A phenylalanine sits on a helix at one end of this binding site, with greasy side chains beside it and charged ones close by. It belongs to the target, an IDEAL domain-containing protein from Bacillales, paired here with a 79-residue minibinder. Every structure and binding effect described is computed, and none has been measured.

Target sequence: MKNEKLPSELVKSYLANKKNQDATLQDTFIEMIIHESILINKRTQLEQQIDQALDKRNKPLFLKLSSEINELLKMFGT

Starting binder: SSKKKELLEKIINIFAKILTKFVEKVLEVVFPEPEGPPPPGPPETEDERRKVRERFMTVIRIFLNPEAIKILLAIALAQ

In the starting model, the binder's first helix lies along target Phe62, Ser66, Leu73 and Gly77. Its second helix faces the target stretch from Glu47 to Arg57, and its third meets target Glu36, Ile40 and Phe76. Each trial mutates the current lead, the best design so far, and is judged against it.

Q: What happens with p.Phe15Asp and p.Lys70Glu?

A: The variant comes out behind in the prediction. Binder Phe15, in the first helix, rests against target Leu73, while binder Lys70, in the third, forms a salt bridge with target Glu36. The variant cannot be placed reliably, but a charge beside leucine and an acid facing another acid are both plausible costs.

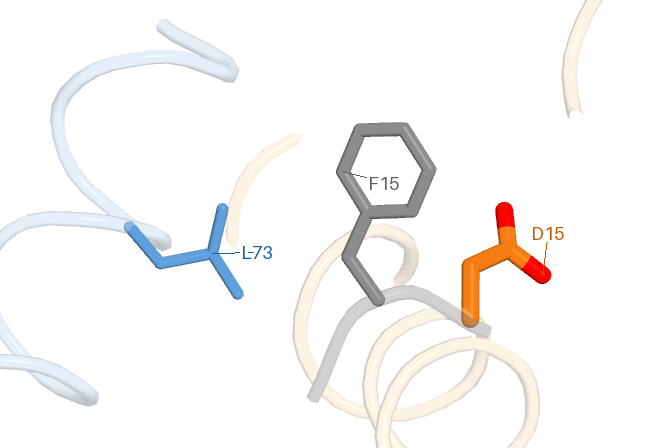
Here p.Phe15Asp is overlaid on the earlier pose, with the old side chain gray, the new one orange and target Leu73 blue. Each close-up shows one of several predicted models, with close polar atoms joined by dashes; the description keeps to bonds found in a majority of the models.

Q: How do p.Phe31Lys and p.Arg61Gln fare?

A: They are expected to reduce affinity. From a binder loop, Phe31 nestles among target Leu54, Arg57, Asn58, Lys59 and Phe62, whereas binder Arg61 only grazes target Arg43 and Glu47. No dependable pose emerges. Lysine probably replaces the broad ring poorly, though either mutation could contribute.

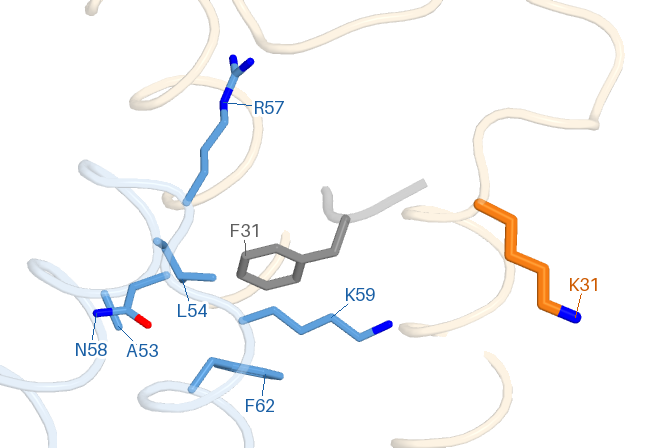
The p.Phe31Lys variant is overlaid on the earlier pose near target Leu54, Arg57 and Phe62.

Q: What about p.Leu27Ala with p.Ile60Val?

A: The predicted effect is positive, and this becomes the current lead. In the first helix, Leu27 lay against target Lys59, Phe62 and Leu63; alanine just brushes Phe62. In the second, Val60 keeps isoleucine's contact with target Ile69 but leaves Glu47. Elsewhere, binder Val30 gains contact with target Leu54, and binder Arg61 with target Glu47. Smaller side chains may let the helices settle more comfortably.

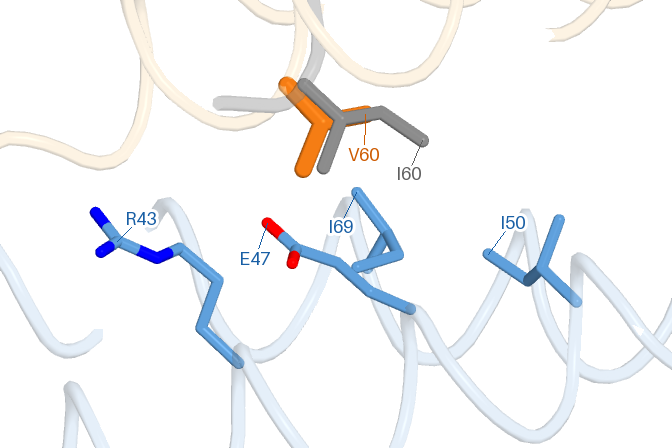
Target Arg43, Glu47, Ile50 and Ile69 are drawn around p.Ile60Val.

Q: What follows from p.Glu33Asn and p.Phe56Ile?

A: This design is expected to be a weaker binder. The lead's loop residue Glu33 pairs with target Lys59, and its second-helix Phe56 leans on target Ile50 and Phe62. The new contacts are uncertain, but losing the charge, the ring's reach, or both could explain the result.

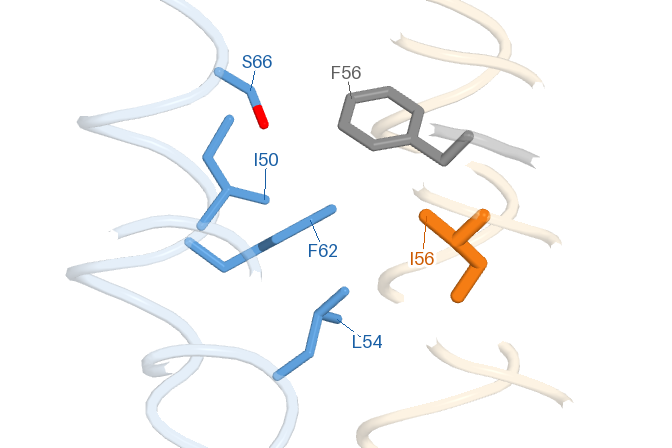
The site of p.Phe56Ile is shown with target Ile50, Leu54, Phe62 and Ser66.

Q: How does the binder respond to p.Leu8Ile and p.Ile69Leu?

A: It comes out far behind in the prediction. Binder Leu8, in the first helix, meets target Gly77, and binder Ile69, in the third, meets target Phe76. Both swaps merely move a side-chain branch, yet the variant has no convincing placement. The contacts do not explain so large a loss.

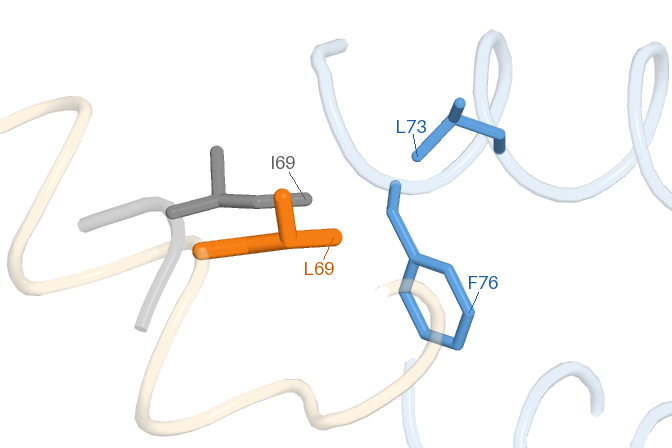
Target Leu73 and Phe76 appear beside p.Ile69Leu.

Q: What does p.Val23Thr do?

A: It is predicted to be beneficial and is carried forward. Threonine resembles valine in shape and keeps this first-helix position against target Phe62 and Ser66. Binder Thr20 gains a hydrogen bond to target Asn70, and binder Val26 reaches target Leu54. The added hydroxyl may suit the partly polar surroundings, or subtly reseat the helix.

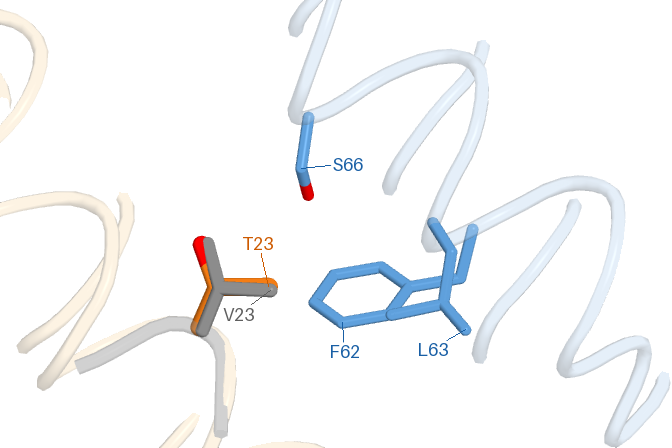
This view shows p.Val23Thr with target Phe62, Leu63 and Ser66.

Q: And p.Lys3Arg together with p.Lys5Arg?

A: The pair comes out ahead in the prediction and joins the current lead. Both positions lie early in the first helix and stay positively charged. Neither touches the target consistently before or after, so the contacts offer no explanation.

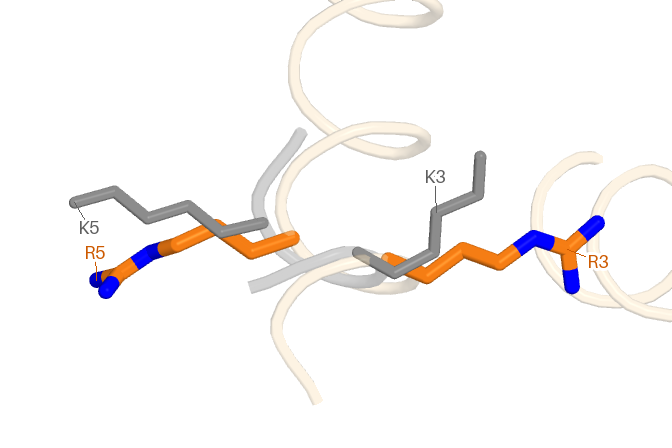
Both p.Lys3Arg and p.Lys5Arg are shown, with no target residue near enough to draw.

Q: What comes of p.Phe15Leu and p.Phe56Leu?

A: A much weaker binder is expected. In the lead, Phe15 covers target Leu73, and Phe56 covers target Ile50 and Phe62. The variant's binding arrangement is unresolved. Leucine is still hydrophobic, which suggests that size or shape matters at one or both positions.

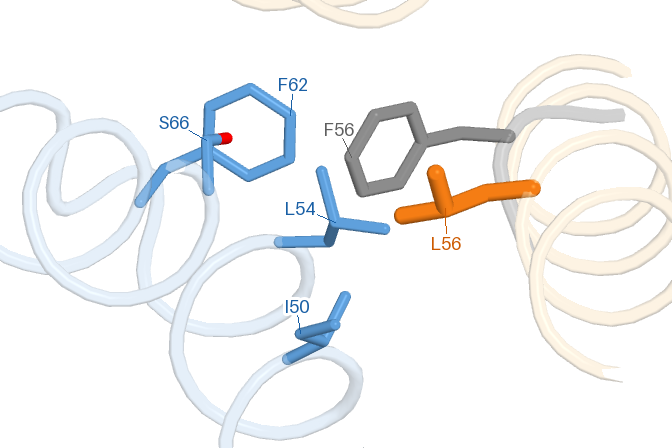
Target Ile50, Leu54, Phe62 and Ser66 frame p.Phe56Leu.

Q: How do p.Arg61Lys and p.Asn65His compare with the current lead?

A: Their predicted effect is strongly negative. Binder Arg61, in the second helix, now has a salt bridge to target Glu47, while the binder's loop residue Asn65 skims target Arg43 and Phe76. No trustworthy pose results. Lysine keeps the charge but may lack arginine's reach, and histidine may disturb the loop.

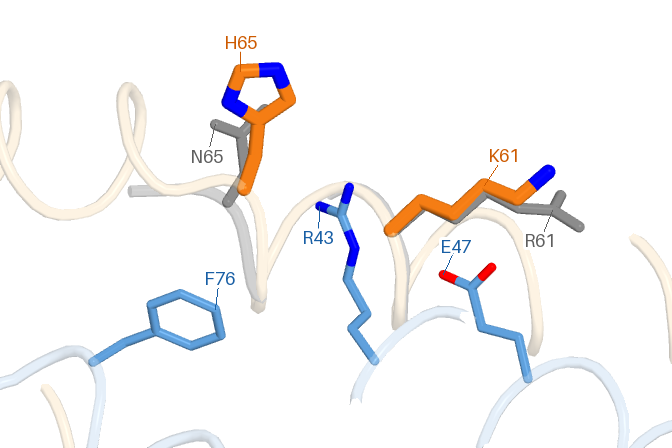
Here p.Arg61Lys and p.Asn65His appear with target Arg43, Glu47 and Phe76.

Q: What is the effect of p.Leu19Phe?

A: This single mutation is predicted to be highly deleterious. Leu19, in the binder's first helix, makes only glancing contact with target Ile69, Asn70 and Leu73. With phenylalanine, the complex cannot be modelled confidently. The ring may be too bulky: a light contact need not mean spare room.

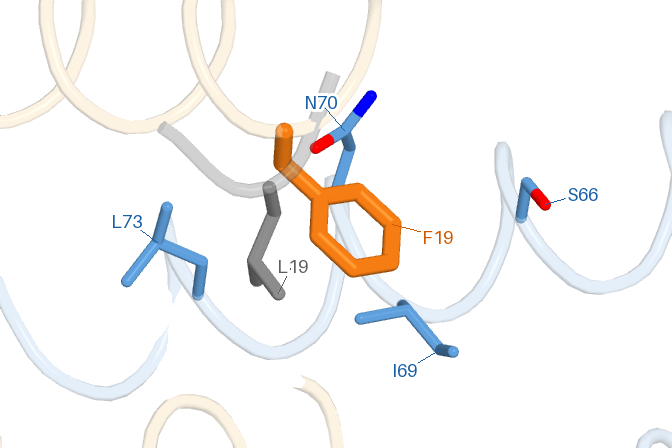
Target Ser66, Ile69, Asn70 and Leu73 accompany p.Leu19Phe.

Q: What if p.Phe15Leu is paired with p.Leu64Val?

A: The combination is expected to reduce affinity. Binder Leu15 still touches target Leu73. In the binder's loop, Val64 retains the backbone hydrogen bond to target Arg43 and the contacts with Arg43, Leu72, Leu73 and Phe76, but loses target Ile69. Valine may be too short, although the change at position 15 could also cost something.

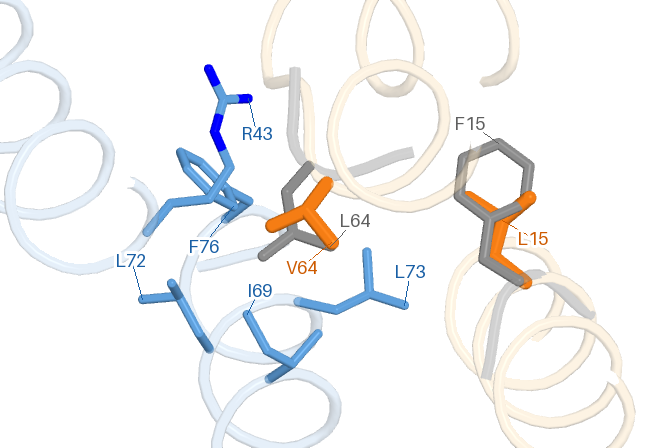
Both p.Leu64Val and p.Phe15Leu are drawn with target Arg43, Ile69, Leu72, Leu73 and Phe76.

Q: Where do p.Phe31Leu and p.Arg53Ala leave the design?

A: They leave it far behind in the prediction. Binder Phe31 occupies the patch around target Leu54 and Phe62. Binder Arg53, in the second helix, bridges to target Asp51 and Asp55 while lying against Leu54. The variant's position is uncertain; reduced packing and lost salt bridges are both likely causes.

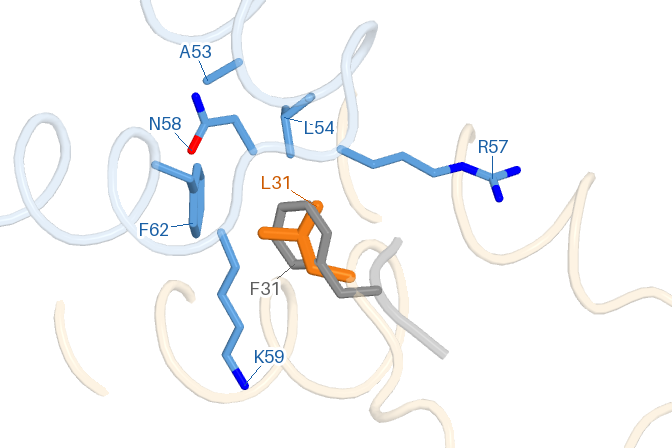
This close-up shows p.Phe31Leu near target Leu54, Arg57, Lys59 and Phe62.

Q: What happens with p.Arg49Glu and p.Glu67Arg?

A: They are expected to enhance affinity, and both are kept. Binder Arg49, in the second helix, sat near target Arg57, and binder Glu67, in the third, near target Glu36. Each reversal turns a like-charge pairing into a salt bridge, which probably explains their joint gain. Binder Val30 also reaches target Arg57, and binder Arg53 adds a hydrogen bond to the backbone of target Asp51, though it now approaches the positive Arg57.

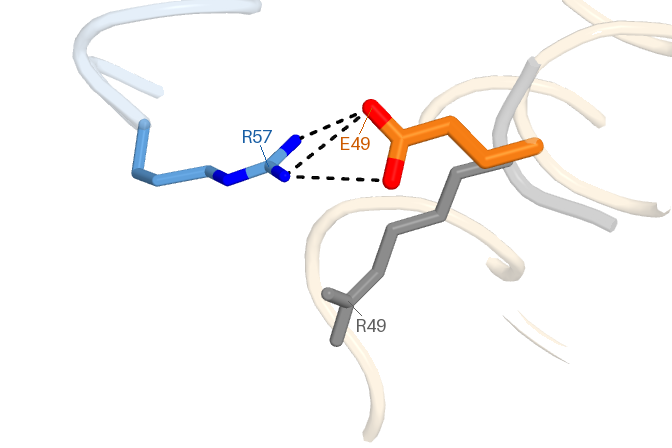
Target Arg57 is shown beside p.Arg49Glu.

Q: How does the trial of p.Arg53Val and p.Ile69Met turn out?

A: A large drop in affinity is predicted. Valine cannot reproduce binder Arg53's salt bridges to target Asp51 and Asp55, and flexible methionine may fit target Phe76 less snugly than binder Ile69 does. With no reliable pose and two simultaneous changes, the blame cannot be divided.

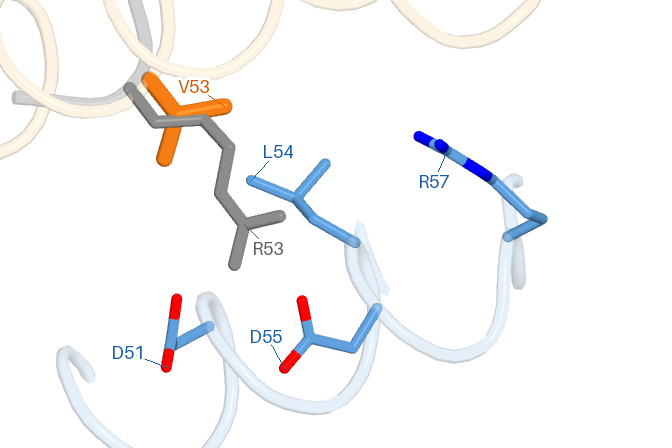
Here p.Arg53Val appears with target Asp51, Leu54, Asp55 and Arg57.

Q: What about p.Phe31Gln with p.Asn65Tyr?

A: This variant is expected to be a far weaker binder. Both changes fall in binder loops, and their new contacts cannot be assigned. Polar glutamine probably covers target Leu54 and Phe62 less well than phenylalanine. Tyrosine adds bulk where asparagine scarcely reached target Phe76, and may crowd it.

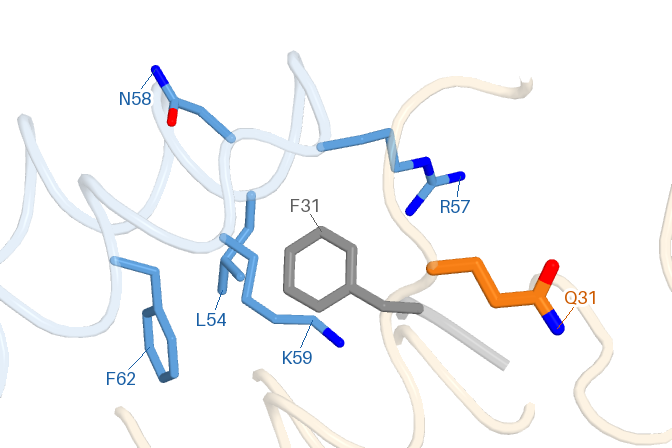
Target Leu54, Arg57, Asn58, Lys59 and Phe62 are drawn with p.Phe31Gln.

Q: What do p.Phe15Tyr and p.Ala16Gln change?

A: They are predicted to be roughly neutral, so the current lead stays. In the first helix, tyrosine preserves the ring's contact with target Leu73. Ala16 lightly touched target Asn70 and Leu73, whereas Gln16 rests against Asn70 and hydrogen-bonds to its backbone. Binder Met57 also gains contact with target Asp51. The cost of stripping water from polar groups may offset these additions.

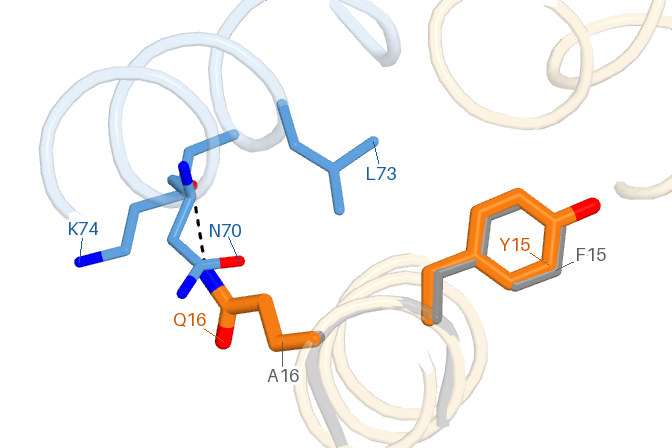
Both p.Ala16Gln and p.Phe15Tyr appear with target Asn70, Leu73 and Lys74.

Q: How do p.Glu49Tyr and p.Arg67Asn fare?

A: The predicted effect is sharply negative. Binder Glu49 pairs with target Arg57, and binder Arg67 with target Glu36. Uncharged replacements can form neither salt bridge, a likely reason for the loss, though the variant yields no credible pose to inspect.

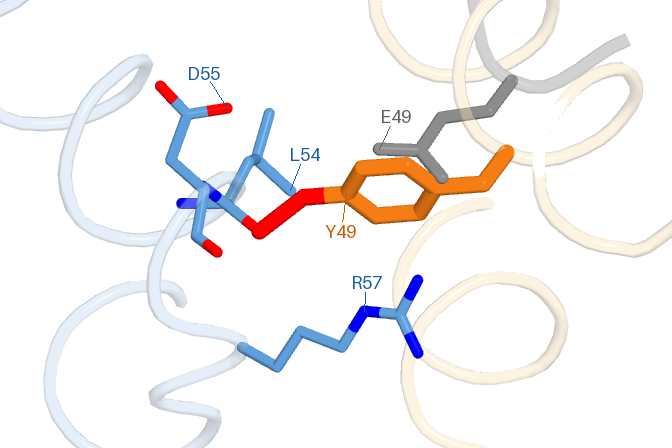
This view shows p.Glu49Tyr with target Leu54, Asp55 and Arg57.

The best design overall carries p.Lys3Arg, p.Lys5Arg, p.Val23Thr, p.Leu27Ala, p.Arg49Glu, p.Ile60Val and p.Glu67Arg. It comes out far ahead of the start in the prediction, with a confidently modelled interface.

Final binder: SSRKRELLEKIINIFAKILTKFTEKVAEVVFPEPEGPPPPGPPETEDEERKVRERFMTVVRIFLNPRAIKILLAIALAQ

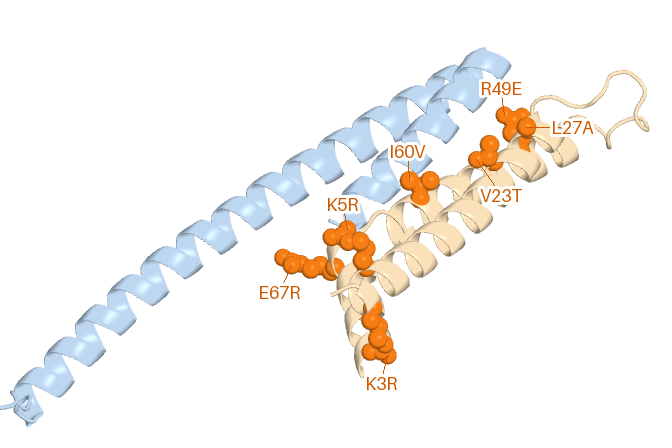
The whole final complex shows the target in pale blue, the binder in pale orange and side chains that differ from the start as orange spheres.

For this target, the predictions favor closely fitted hydrophobic contacts: binder Phe31 against target Leu54 and Phe62, binder Phe56 on target Ile50, and an aromatic ring at binder position 15 over target Leu73. Binder Leu64 spans target Ile69, Leu72, Leu73 and Phe76, with binder Ile69 also meeting Phe76. Compact side chains are favored nearby, namely binder Thr23 and, as a pair, Ala27 and Val60.

Around that core, they favor complementary charges. Binder Glu49 faces target Arg57, binder Arg53 faces target Asp51 and Asp55, binder Arg61 faces target Glu47, and binder Arg67 and Lys70 face target Glu36.

Most mutations come in pairs, so individual preferences remain inferences. With that caution, the predictions favor binders that avoid facing like charges, removing salt-bridge partners, trading the interface phenylalanines for non-aromatic residues, or placing a bulky ring at position 19.